Minibinder design against a gammaproteobacterial thioesterase domain-containing protein

The starting design is a 70-residue, three-helix minibinder that lies across several strands of its target, a thioesterase domain-containing protein from Gammaproteobacteria. All structures and binding outcomes here are computed, not measured.

Target sequence: MMFRRQTTLEQLNALSRNTLMEPLGIVFTELGTDFLRATMPVGTRTHQPYGLLHGGASAALAETLGSTAAGLCVGEDEGVVGIEINANHLRGVREGVVTGTARPLHVGRSTQVWEMRIEDAAGELVCISRLTLAVIRRRS

Starting design: MEKLTREELEDYANRVNAIKLKYANSPLGMTAGMSPEDFARYVALMEDVLDRIEESGEYDQIFEFASLLV

Predicted starting complex, target first:
Amino acid sequence: MMFRRQTTLEQLNALSRNTLMEPLGIVFTELGTDFLRATMPVGTRTHQPYGLLHGGASAALAETLGSTAAGLCVGEDEGVVGIEINANHLRGVREGVVTGTARPLHVGRSTQVWEMRIEDAAGELVCISRLTLAVIRRRS
Amino acid sequence: MEKLTREELEDYANRVNAIKLKYANSPLGMTAGMSPEDFARYVALMEDVLDRIEESGEYDQIFEFASLLV
Repeated sequence: MMFRRQTTLEQLNALSRNTLMEPLGIVFTELGTDFLRATMPVGTRTHQPYGLLHGGASAALAETLGSTAAGLCVGEDEGVVGIEINANHLRGVREGVVTGTARPLHVGRSTQVWEMRIEDAAGELVCISRLTLAVIRRRS
Repeated sequence: MEKLTREELEDYANRVNAIKLKYANSPLGMTAGMSPEDFARYVALMEDVLDRIEESGEYDQIFEFASLLV
């Protein structure tokens, strides 16, 4: 199991209250052995002015997935801090739901890199993103 | 361990940026567009600088370093 913390989808989703996840409607839907998945609705709360999914909303979904997955890969005495996110918007979406999946590209002692693929209902790639994080450790 | 000098942080950032800029016109973006070989170099540089920052205990340098990346 790549994830070092035992948790449930219910616990992950309970932590979203009063955060950016709530107004965007981001919901974690699957926690696998080496991936994390979430959905986000495409509608007025996530639209840009012309009625397409806002690129910023896609980036927020990607950051949420990557940061959460990265945090599950560190010990209780460790944390993660995002360094940079890259997101490229490949397809417009007007309605429905997008699904994001985060998978690890590197889980090292001081650095993690996660790749998020956000897809529309037909499975077409909407946004591709990579998040690089630093691992911070407590000293004794 | 002492924190990294500004010059040291800039050297790491310059090397990371040189890799990223090879992909400035990639439709997938600079990080996702990297070849496997260049991604491995990117990771190695990040691991090296972040290890040194962590060993120093000067965690604000993570943000200083990040501010130098393109």

The binder's second helix runs from the target's Leu105 and His106, past its Arg109–Thr111 stretch, to its Arg137. The third helix rests on target Val81, Ala134 and Ile136. The first helix forms a salt bridge with target Glu84, and the loop after it meets target Asn88 and Arg130. Each mutant is made from, and compared with, the current lead, initially this design. Residues numbered above 70 are always the target's.

Mutant 1. Thr31Tyr and Ile62Val alter a loop residue that packs and backbone-bonds to target Arg130, and a third-helix residue lying on Ala134. The pair is predicted to be tolerated, without gain, and is not kept. Tyr31 reaches Glu84 and Asn86 and Val62 still covers Ala134, but Glu47 loses some hydrogen bonds, so gains and losses may cancel.

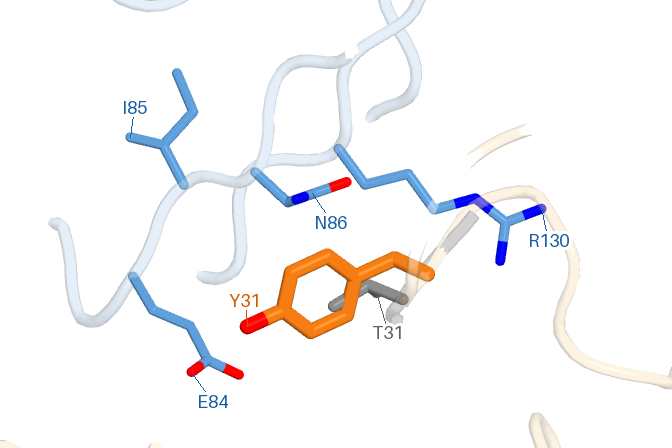
Thr31Tyr near target Glu84, Asn86 and Arg130, with the old side chain gray, the new one orange and target residues blue. Only one of the repeated predictions is pictured each time, with dashes for its possible hydrogen bonds; the description keeps to bonds found in a majority of the models.

Mutant 2. Glu47Arg replaces a second-helix acid that hydrogen-bonds to the target backbone at Arg109, Ser110 and Thr111. This is expected to hurt binding. Arg47 only grazes Ser110 and Thr111, probably because a hydrogen-bond donor cannot stand in for an acceptor facing backbone NH groups.

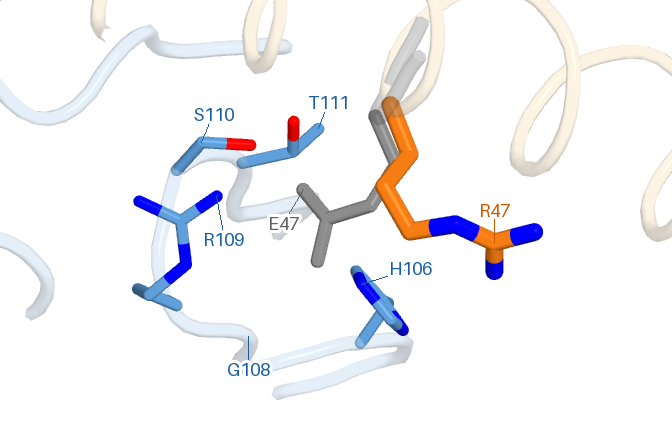
Glu47Arg with target His106 and Gly108–Thr111.

Mutant 3. Further along that helix, Glu54Asn changes a residue that packs and forms a salt bridge with target Arg137. The change is predicted to be advantageous, and this mutant becomes the current lead. Asn54 still packs on Arg137 and hydrogen-bonds to Ser110 and to the backbone of Val135 and Arg137. A short amide, which both donates and accepts, seems to suit this strand better than a charge.

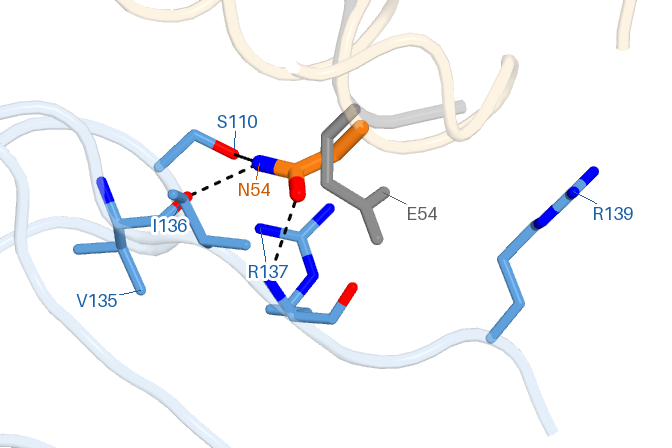
Glu54Asn with target Ser110, Val135, Ile136 and Arg137.

Mutant 4. Lys20Leu substitutes the first-helix lysine paired with target Glu84. It is expected to hurt. Leu20 finds no lasting contact, and Tyr42 also loses its hydrogen bond to Glu84. The exposed acid likely needs a partner that leucine cannot supply.

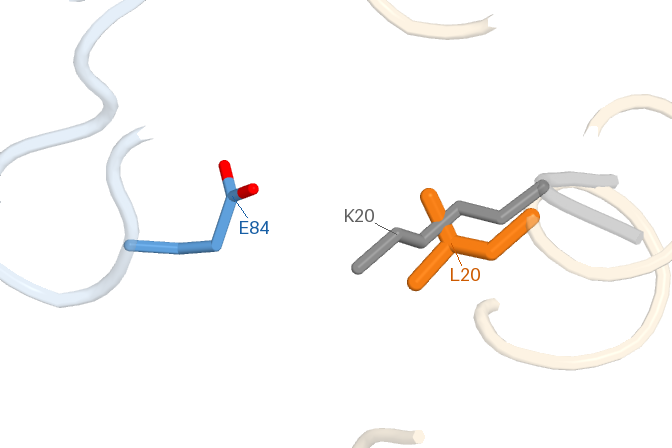
Lys20Leu with target Glu84.

Mutant 5. Leu28Ile and Leu50Gln change a loop residue that brushes target Asn88 and Ile128, and a second-helix residue packed against Ile83, Ser110, Thr111 and Ala134. Together they are predicted to be damaging. Ile28 settles on Ile128, while Gln50 retains only Ser110. A polar group on a largely hydrophobic patch is the likelier cause, though neither change is tested alone.

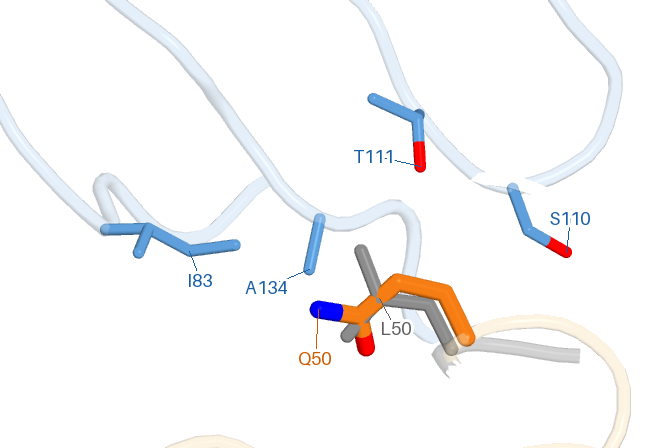
Leu50Gln with target Ile83, Ser110, Thr111 and Ala134.

Mutant 6. Phe39Tyr adds a hydroxyl to the second-helix ring that sits on target Leu105, His106 and Val113. The change is expected to hurt badly. Tyr39 keeps Leu105 and Val113 but leaves His106, and the Tyr42–Glu84 and Asp51–Arg137 links disappear. The hydroxyl may fit poorly enough to shift the helix.

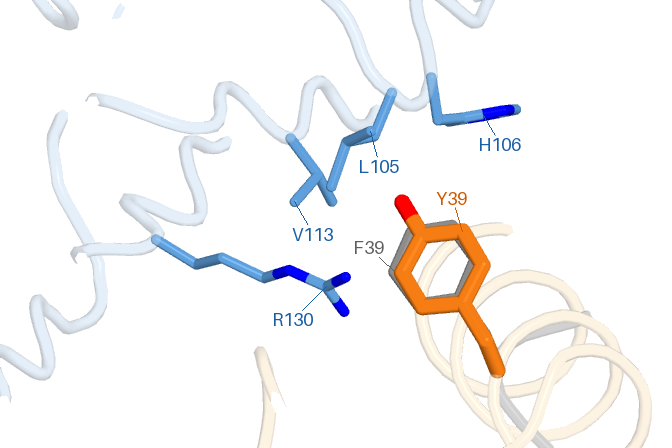
Phe39Tyr with target Leu105, His106, Val113 and Arg130.

Mutant 7. Leu28Tyr puts a ring at the loop position that skims target Asn88 and Ile128. It is predicted to be neutral, so the current lead stays. Tyr28 packs on Leu90 and Ile128, while the Tyr42–Glu84 bond is lost. Extra packing at this edge apparently brings no net benefit.

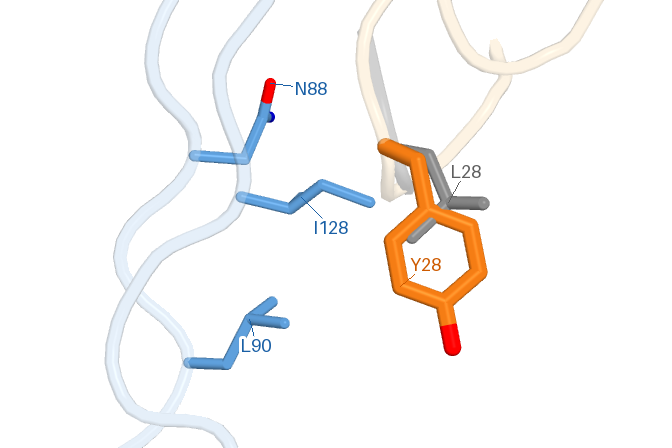
Leu28Tyr with target Asn88, Leu90 and Ile128.

Mutant 8. Leu28Phe comes with Thr31Phe, at a threonine that now hydrogen-bonds to target Asn86 as well as holding Arg130. The combination is predicted to be tolerated but no better, and is set aside. Phe28 lies on Leu90 and Phe31 on Arg130, so new packing may offset the lost hydrogen bonds of Thr31.

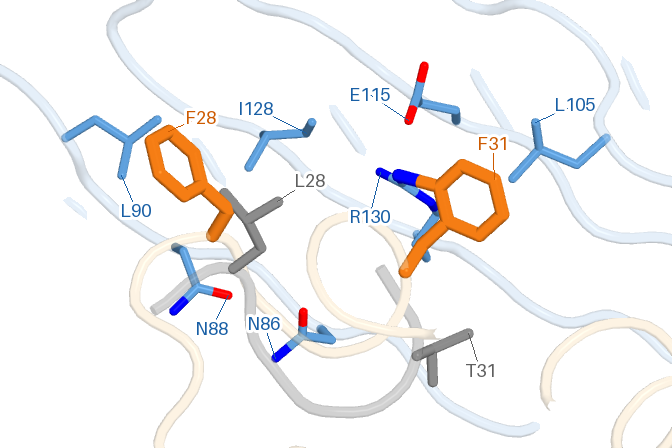
Thr31Phe and Leu28Phe with target Asn86, Asn88, Leu90, Ile128 and Arg130.

Mutant 9. Pro27Leu replaces a loop proline whose backbone hydrogen-bonds to target Asn88. This is predicted to be very damaging. Leu27 has no stable contact, and Thr31 stops packing on Arg130. Proline's rigid ring probably helps shape the loop.

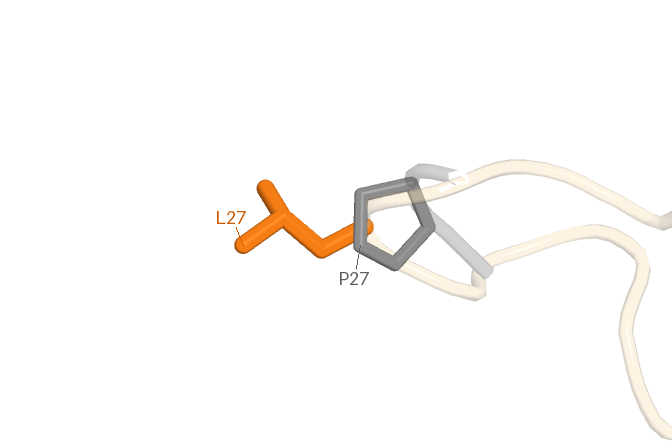
Close-up of Pro27Leu.

Mutant 10. Asp51Glu lengthens a second-helix acid bonded to target Ser110 and Arg137, and Tyr59Asn shrinks a third-helix residue that packs on Ile136 and bonds to the Arg137 backbone. The pair is expected neither to help nor to hurt, and is not carried forward. Glu51 adds a salt bridge to Arg109, whereas Asn59 scarcely reaches the target. One change may pay for the other.

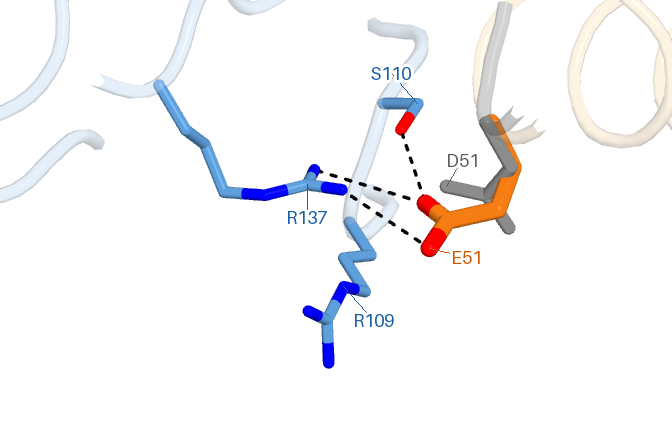
Asp51Glu with target Arg109, Ser110 and Arg137.

Mutant 11. Phe39Met and Asn54Gln alter the ring on target Leu105, His106 and Val113, and the amide bonded to Ser110, Val135 and Arg137. They are expected to hurt. Met39 just brushes Leu105, and Gln54 keeps the backbone bonds but loses Ser110 and the packing on Arg137. Either could be responsible.

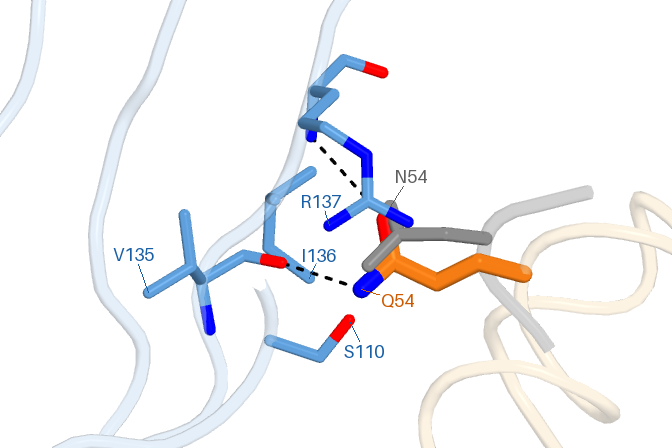
Asn54Gln with target Ser110, Val135, Ile136 and Arg137.

Mutant 12. Phe39Met, at the same ring, is now paired with Leu69Val, at a tail residue in slight contact with target Ile83 and Glu84. The result is predicted to be damaging. Met39 reaches Leu105 and Val113 but not His106, and Val69 makes no consistent contact. Losing the flat ring is a plausible cause, although it is not isolated.

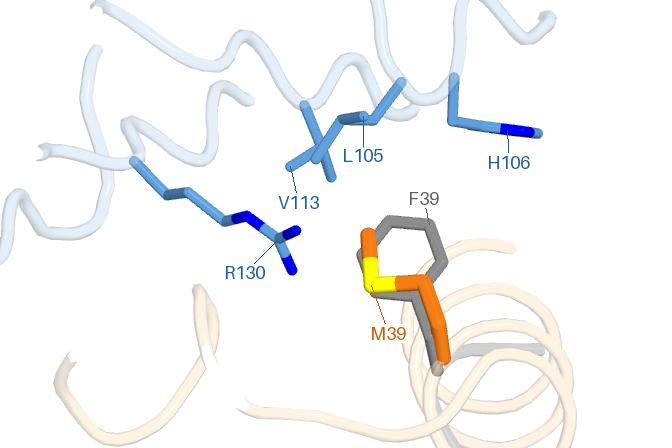
Phe39Met with target Leu105, His106, Val113 and Arg130.

Mutant 13. Pro27Ser and Phe39Val change the proline bonded to target Asn88 and the ring covering Leu105, His106 and Val113. The pair is expected to hurt. Ser27 only skims Asn88 and Leu90, and Val39 merely grazes Arg130. Valine looks too short for the patch, and serine may loosen the loop.

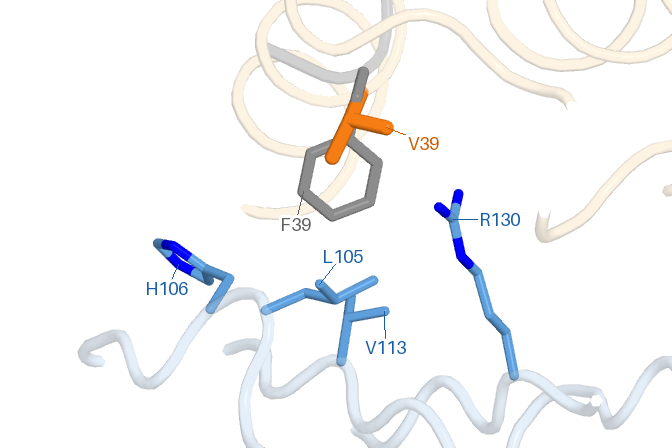
Phe39Val with target Leu105, His106, Val113 and Arg130.

Mutant 14. Glu47Phe swaps an aromatic ring for the acid that, in the current lead, bonds to target His106 and the Arg109–Thr111 backbone. It is predicted to be severely damaging. No reliable binding pose emerges, so new contacts cannot be read. A bulky nonpolar ring would presumably leave those backbone groups unsatisfied.

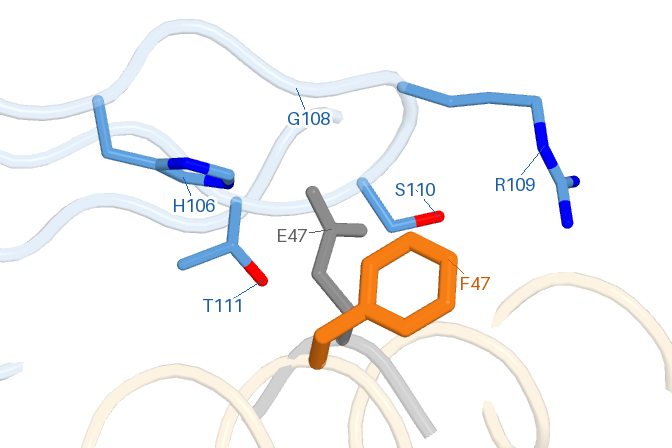
Glu47Phe with target His106 and Gly108–Thr111.

Mutant 15. Leu69Arg places a positive charge in the tail, where leucine lightly meets target Ile83 and Glu84. The change is expected to hurt. Arg69 does form a salt bridge with Glu84, but the Tyr42–Glu84 bond and Leu50's packing on Ile83 are lost. The new pairing may disturb more than it adds.

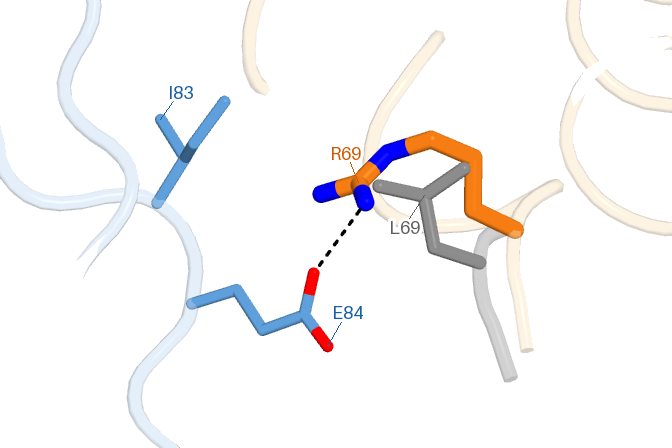
Leu69Arg with target Ile83 and Glu84.

Mutant 16. Ser26Thr alters a loop residue with no regular target contact, and Phe63Trp enlarges a third-helix ring resting on target Val81. Together they are expected to help, and both pass into the current lead. Thr26 stays off the target and Trp63 still lies on Val81, while the loop trades some hydrogen bonds for packing on Asn86 and Asn88. The contacts do not show which change matters.

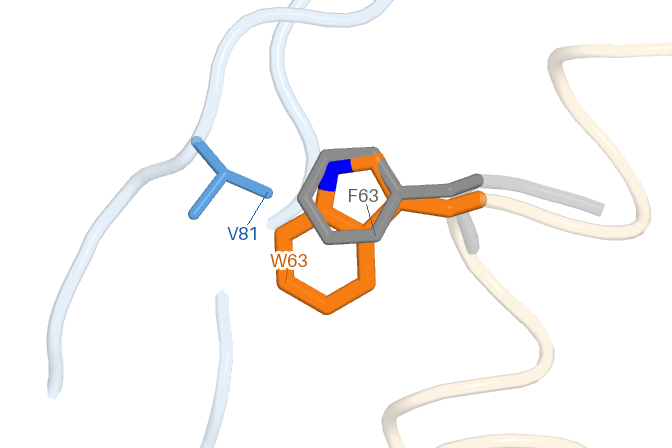
Phe63Trp with target Val81.

Mutant 17. Glu47Gln removes the charge from the residue bonded to target His106 and the Arg109–Thr111 backbone, while keeping its size. This is predicted to be strongly damaging. Gln47 retains His106 and bonds through its own backbone, but its side chain lets go of the target backbone, and the Asp51–Arg137 bridge is lost. The site appears to need the carboxylate itself.

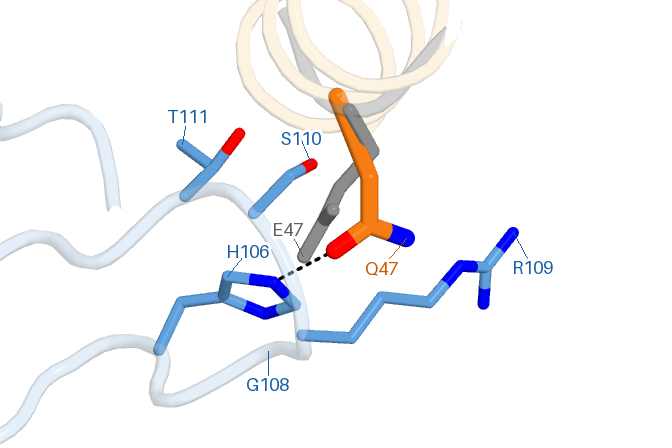
Glu47Gln with target His106 and Gly108–Thr111.

The best design is mutant 16, carrying Ser26Thr, Glu54Asn and Phe63Trp. It is predicted to bind far better than the starting design, with a confidently modelled interface.

Final design: MEKLTREELEDYANRVNAIKLKYANTPLGMTAGMSPEDFARYVALMEDVLDRINESGEYDQIWEFASLLV

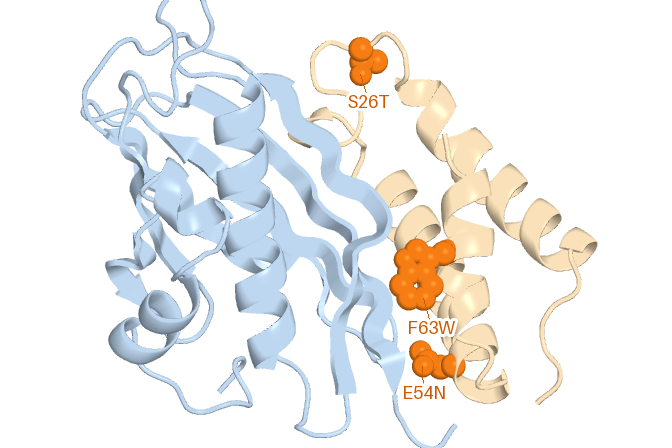
The final complex, with the target pale blue, the binder pale orange and side chains that differ from the start as orange spheres.

The predictions favor a binder anchored by its second helix. They call for glutamate at position 47, facing the target's Arg109–Thr111 backbone, and phenylalanine at 39, on Leu105, His106 and Val113. Asparagine is preferred to glutamate at 54, beside the Val135–Arg137 backbone. Leucine at 50, over Ile83 and Ala134, and an acid at 51, near Arg109 and Arg137, also appear to fit.

Elsewhere they favor Lys20 opposite target Glu84, and Pro27, probably for loop shape. Trp63 on target Val81 is supported only together with Thr26. Loop positions 28 and 31 accept aromatic rings without predicted gain.

The changes to avoid, by these predictions, are arginine, phenylalanine or even glutamine at 47, tyrosine and probably nonaromatic residues at 39, leucine at 20 or 27, arginine at 69, and probably a polar residue at 50.